Target, an alpha/beta fold hydrolase from a Saprospiraceae bacterium (possibly one domain of it): MVTAQEYRFVEIQDGQLGFRTYGSGDPLLIINGSPGNGSDDNIFLAKKLSKHFQTIIFDYRGTGASYINKIDSNSITFEKMVTDIEKVRIGLGVKKWNVLGHGFGGLIATQYASKYPENIKRFTINRLKLKLIKIYN

Starting design, a 64-residue minibinder: PLRVRIFPEELPPSPDGRPQGLLVVEIGGRGLVAARVDLDDDPEVDIHVDLEAAPPTASAEVFP

Structure prediction before any mutation:
């Protein structure tokens, strides 16, 4: 039986951010590697890891179940993406979480860790291209 | 606040002339060398950071 994906929402600047959780226990945020896509590509990983973690996936602002009033260079920024993640943490009532970021999501994880280090236990970046590190430094 | 930065630090070329560097993870102003990288490739890296360790730790794997 295909179960409906149960989205939960937090308010963000000029919109809402959709996220989903699986399992229970030690919280683990999974940040997908494509800022133009929602989180569906991470459902399998989130469910697999949910045996040991409470996994959380979210749709970047302007993607999937998440919306903002206007999509442009002012509304899609690293700073706003980092703030969105923090709103998810607050909405879940999570004090500290682990973070896993794929590719571009690893850059977001790094920026989040720099702004909110007190909220992170461990973070992992998977398969980040070295050239992206140089571009976004 | 504890800043986290990740960046390549360039080294002199290897004996065969290939550009190379170090992948550095900086945590709170303290730089940790996580890996050696070939700068003429576009390698992918996996990076692991433990901010709860005392002191914080970092490591990396490099993929060609």
């Amino acid at each position: 039986m295909v179960t409906a994906q149960e989205y939960r929402f937090v308010e963000i600047q000029d919109g809402q951010l959709g996220f989903r959780t699986y399992g229970s226990g030690d919280p683990l945020l999974i940040i997908n590697g494509s800022p133009g896509n929602g989180s569906d590509d991470n459902i399998f990983l989130a469910k697999k890891l949910s045996k040991h973690f409470q996994t959380i996936i979210f749709d970047y602002r302007g993607t999937g179940a998440s919306y903002i009033n206007k999509i442009d260079s002012n509304s899609i920024t690293f700073e706003k993406m980092v703030t969105d993640i923090e709103k998810v943490r607050i909405g879940l009532g999570v004090k500290k979480w682990n973070v896993l970021g794929h590719g571009f999501g690893g850059l977001i994880a790094t920026q989040y860790a720099s702004k909110y280090p007190e909220n992170i236990k461990r973070f992992t970046i998977n398969r980040l291209k070295l050239k992206l590190i140089k571009i976004y430094n | 606040p504890l800043r986290v930065r990740i960046f390549p630090e360039e080294l002199p070329p290897s004996p065969d002339g290939r550009p190379q560097g170090l992948l550095v993870v900086e945590i709170g102003g303290r730089g940790l060398v996580a890996a050696r990288v070939d700068l003429d490739d576009d390698p992918e890296v996996d990076i692991h950071v433990d901010l709860e360790a005392a002191p914080p730790t970092a490591s990396a794997e490099v993929f060609p």

The site combines a stretch of target strand, R122 to K129, with helical residues that include T110, A113, P117, L130 and I133. The binder lays its fourth strand, E44 to D50, along the target strand, while its first strand rests against the helices. Below, residues numbered 96 and above belong to the target, and all others to the binder. Every structure and outcome here is computed, and none has been measured in a lab. Each mutant is built on the current lead, initially the starting design, and compared with it.

The first mutant carries F63H, near the binder's C-terminus, where the phenylalanine lies against target R127. Computed binding is essentially unchanged, and the starting design remains the lead. H63 makes no steady contact with the target, and the salt bridge from binder D46 to R127 disappears, so neither interaction seems to count for much.

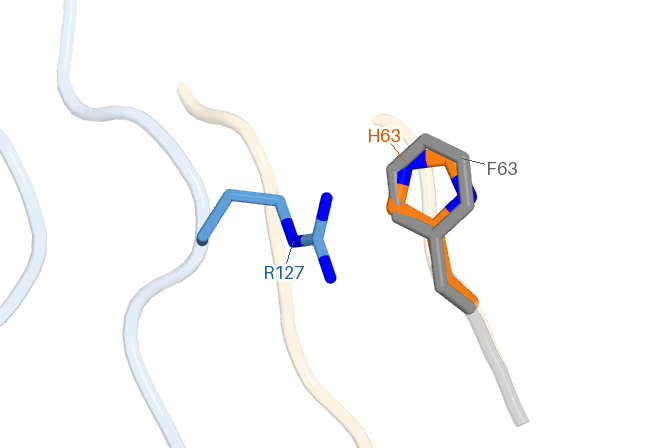
F63H beside target R127, with the old side chain in gray, the new one in orange and the target residue in blue. Dashes in these pictures mark polar contacts in a single prediction; the description keeps to bonds found in a majority of the models.

P8I alters the binder's first strand, where the proline touches target L130 and K134. This mutant is a better predicted binder and becomes the current lead. I8 keeps both contacts and adds I133, while binder E10 gains a salt bridge to K134. Isoleucine probably fills this hydrophobic patch more fully, and it suits a strand better than proline does.

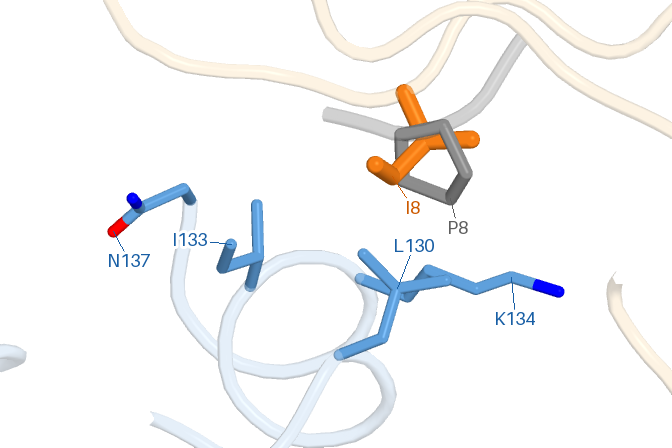
P8I with target L130, I133, K134 and N137.

Next come E52D and T57S together. E52, in the loop after the fourth strand, rests on target K121 and shares a backbone hydrogen bond with it; T57, in the fifth strand, has no steady target contact. The pair is expected to enhance affinity, and both are carried forward. D52 holds on to K121 and restores a salt bridge to target K96 that was lost with P8I, while S57 stays off the target. The shorter acid may position its charge better, though this mutant cannot separate the two substitutions.

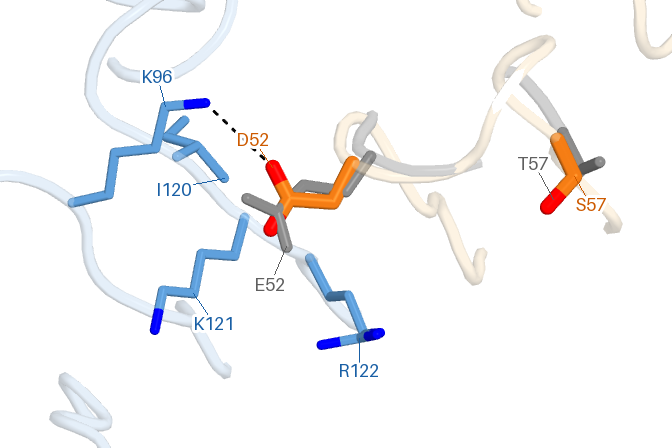
E52D and T57S, with target K96, I120, K121 and R122.

D52E is then combined with F63H, replacing the aspartate that pairs with target K96 and the ring that touches R127. Computed binding goes down, and neither is kept. E52 retains the K121 contacts but loses K96, and H63 again leaves the target. Since F63H made little difference earlier, the longer acid is the likelier cause.

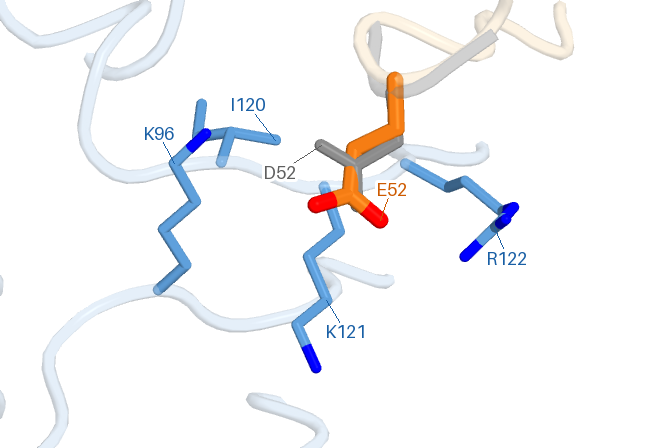
D52E with target K96, I120, K121 and R122.

L2Y and F63K change opposite ends of the binder, where L2 only grazes target P117 and F63 meets R127. Predicted binding stays about level, so the lead stands. Y2 makes the same glancing contact, K63 makes no steady one, and the D46 bridge to R127 goes again. Both positions appear peripheral.

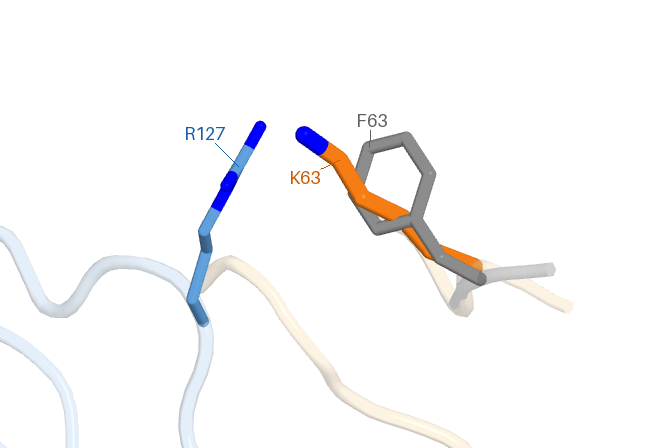
F63K beside target R127.

V49Y and D50W change neighbors in the fourth strand. V49 lies against target F123 and pairs with its backbone, and D50 forms a salt bridge with R122. The double substitution is predicted to diminish binding sharply and is dropped. The binder can no longer be placed with confidence, leaving no contacts to interpret. Two large rings may crowd the paired strands, and tryptophan cannot supply the charge that complemented R122.

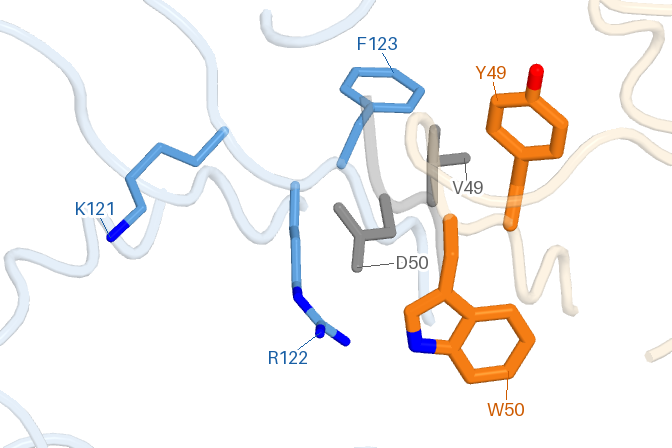
V49Y and D50W with target K121, R122 and F123.

Another mutant joins L2A to E44P. L2 brushes target P117, while E44, at the start of the fourth strand, touches R127, L128 and K129 and forms a salt bridge with K129. The result is a much poorer predicted binder and is set aside. A2 has only faint contacts, P44 keeps just R127, and binder D42 also loses its bridge to K129. Proline removes a charge and constrains the backbone where strand pairing begins, which makes it the main suspect, although L2A may contribute.

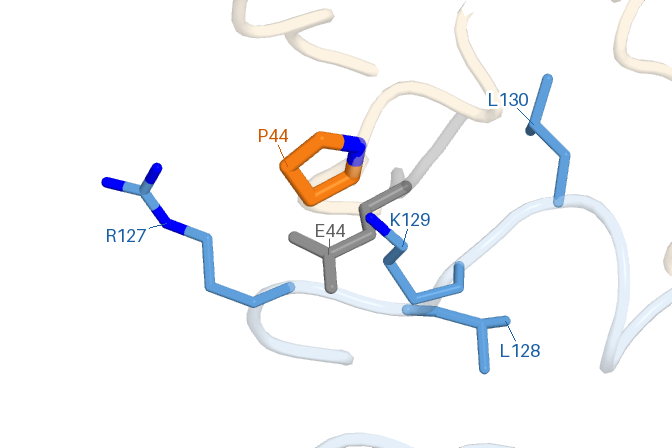
E44P with target R127, L128, K129 and L130.

D52Q, on its own, replaces the aspartate that contacts target K121 and bridges to K96. It is expected to reduce affinity, so D52 stays. Glutamine preserves the K121 contacts but cannot form the salt bridge. Glutamate also missed K96 despite its charge, which suggests that this position needs both a negative charge and a short side chain.

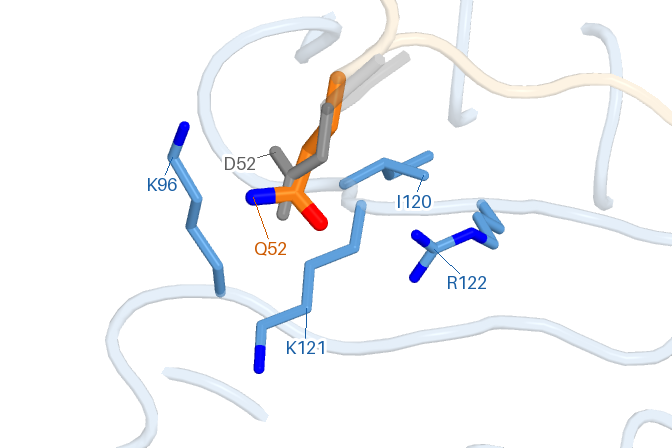
D52Q with target K96, I120, K121 and R122.

H48L falls midway along the fourth strand, where the histidine touches target T124 and hydrogen-bonds to it. Computed binding hardly moves, and the lead keeps H48. Leucine gives up the hydrogen bond and only skims F123 and T124, so that bond probably contributes little.

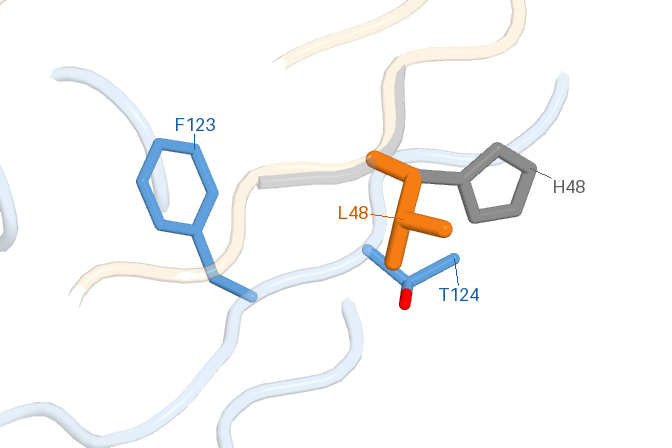
H48L with target F123 and T124.

D50W and D52Q together replace the acids that pair with target R122 and K96, respectively. Computed binding goes down steeply, and the mutant is discarded. No reliable bound arrangement emerges. D52Q alone cost less and left the binder in place, so D50W likely adds damage of its own, through lost charge, added bulk or both.

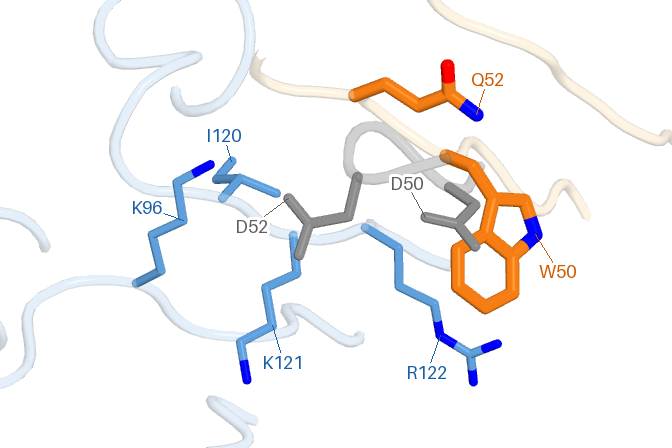
D52Q and D50W with target K96, I120, K121 and R122.

V49Y now appears alone, changing the valine that sits against target F123. This is a poorer predicted binder, and the valine is retained. Y49 keeps the backbone pairing, touches F123 and reaches I125, but binder V4 and I6 both lose F123, and V4 loses A113 too. The tyrosine seems to displace the first strand from a shared hydrophobic cluster. The predicted loss is smaller than with D50W alongside, which again implicates the tryptophan.

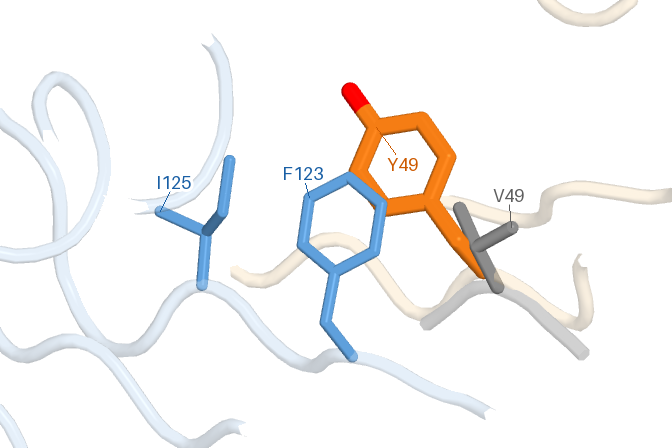
V49Y with target F123 and I125.

L51P sits just past the fourth strand, where the leucine nestles against target P117 and I120 and shares a backbone hydrogen bond with K121. It is expected to reduce affinity greatly and is not adopted. P51 touches only K121, and the hydrogen bond is gone. Proline has no backbone NH to donate and lacks leucine's reach, so it probably undermines strand pairing and hydrophobic packing at once.

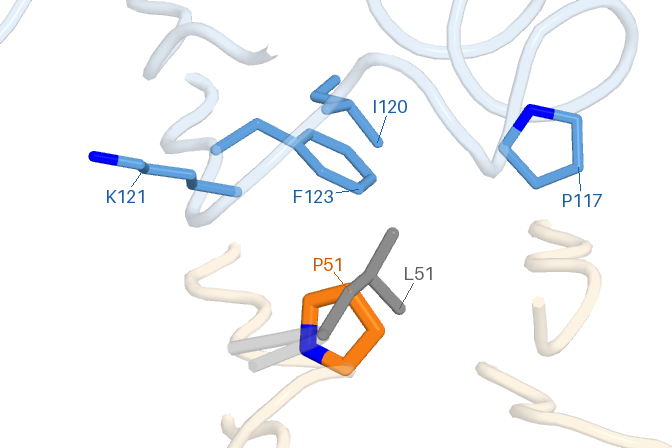
L51P with target P117, I120, K121 and F123.

P43N is paired with F63H. P43, in the loop before the fourth strand, touches target L130 and hydrogen-bonds to its backbone, and F63 lies on R127. The combination is predicted to boost binding and becomes the current lead. N43 makes the same contacts as the proline, and H63 comes away from R127, so the contacts do not explain the gain. F63H was neutral in the starting design, which hints that asparagine helps, perhaps by relaxing the loop, but P43N is never tested alone.

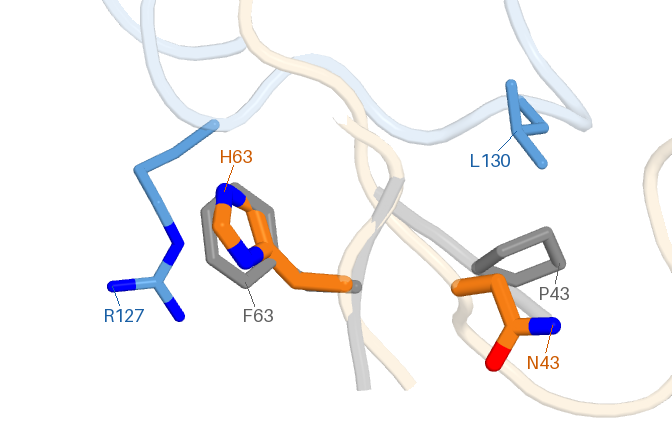
P43N and F63H with target R127 and L130.

E10P changes the first-strand glutamate that rests against target K134 and forms a salt bridge with it. Computed binding goes down, leaving the lead as it is. P10 has no steady target contact, and the hydrogen bond to target N137 shifts from the backbone of binder I6 to that of I8. The lost charge pair and a distorted strand are both plausible causes.

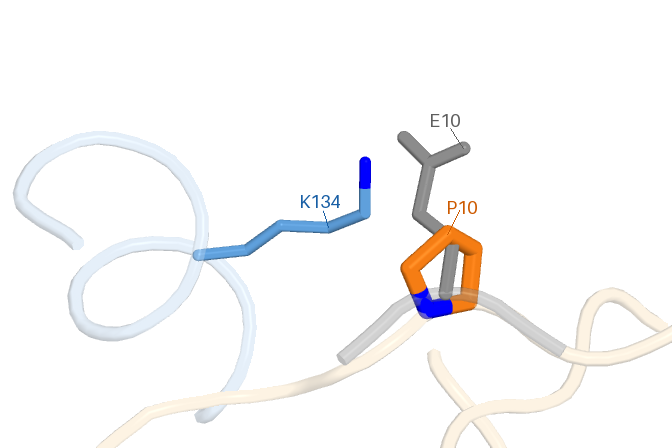
E10P beside target K134.

The following mutant combines E10P, at the partner of target K134, with R36E, at a third-strand position that has no steady target contact. It is a poorer predicted binder and is not kept. P10 loses K134 as before, and E36 does not engage the target. The outcome resembles that of E10P alone, so the charge reversal seems to add little.

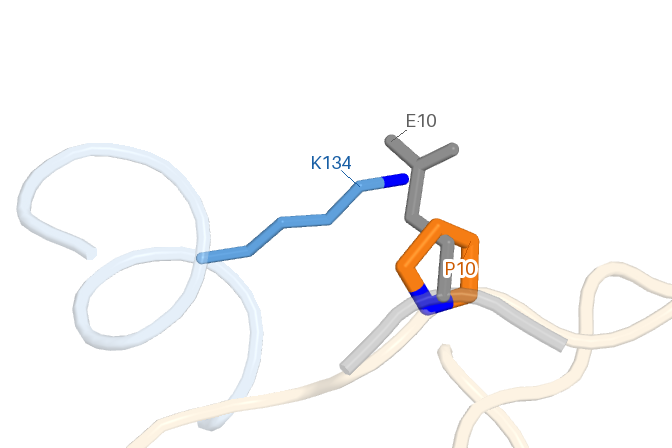
E10P, from the mutant that also carries R36E, beside target K134.

V4L and E10P both lie in the first strand. V4 touches target A113, P117 and F123 and makes a backbone hydrogen bond to S114, while E10 pairs with K134. Together they are predicted to diminish binding markedly, and the lead is unchanged. L4 loses P117 but keeps the rest, P10 touches target I135 in place of K134, and binder I8 loses K134 as well. The drop exceeds that of E10P alone, suggesting that leucine fits less well than valine, at least alongside this proline.

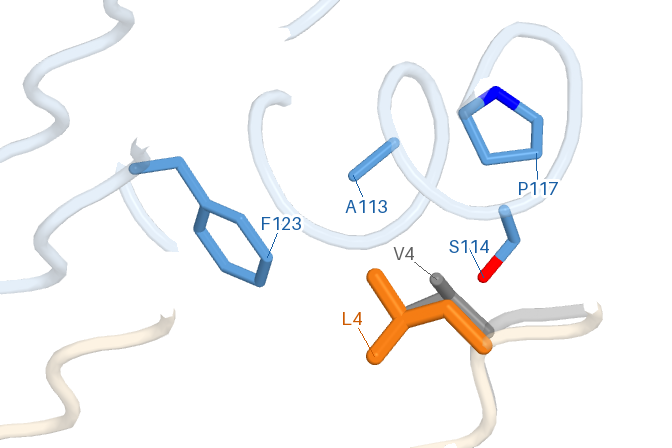
V4L with target A113, S114, P117 and F123.

The best design overall carries P8I, P43N, E52D, T57S and F63H. It is a far better predicted binder than the starting design, and its interface is modelled with confidence.

Final design: PLRVRIFIEELPPSPDGRPQGLLVVEIGGRGLVAARVDLDDDNEVDIHVDLDAAPPSASAEVHP

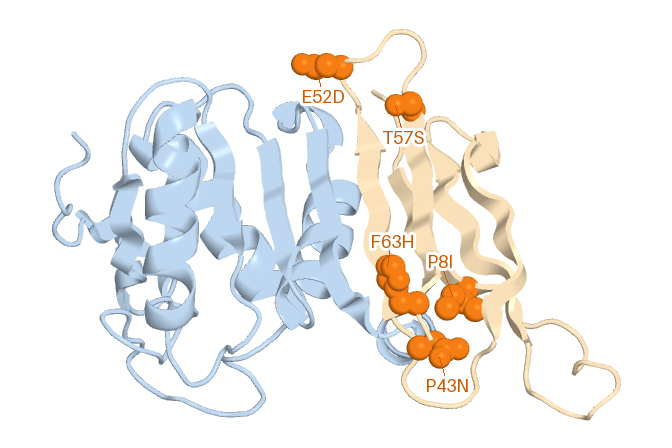
The final complex, with the target in pale blue, the binder in pale orange and the side chains that differ from the start as orange spheres.

Against this target, the predictions favor an unbroken run of backbone pairing, in which binder residues 43, 45, 47, 49 and 51 meet the target from L130 back to K121. Beside it they favor aliphatic side chains of the right size: valine at 4 and 49 around target F123, isoleucine at 8 against L130 and I133, and leucine at 51 against P117 and I120. Binder I6, V45 and I47 extend this packing but were never varied.

The target's basic residues appear to call for acids on the binder: E10 for K134, E44 for K129, D50 for R122 and the short D52 for K96. The evidence at 44 and 50 comes only from double substitutions, as does the support for asparagine at 43. Positions 48 and 63 look tolerant, as does 2, at least of tyrosine. The predictions argue against proline at 10, 51 and probably 44, against large rings at 49 and probably 50, and against lengthening the side chain at 52 or, less certainly, at 4.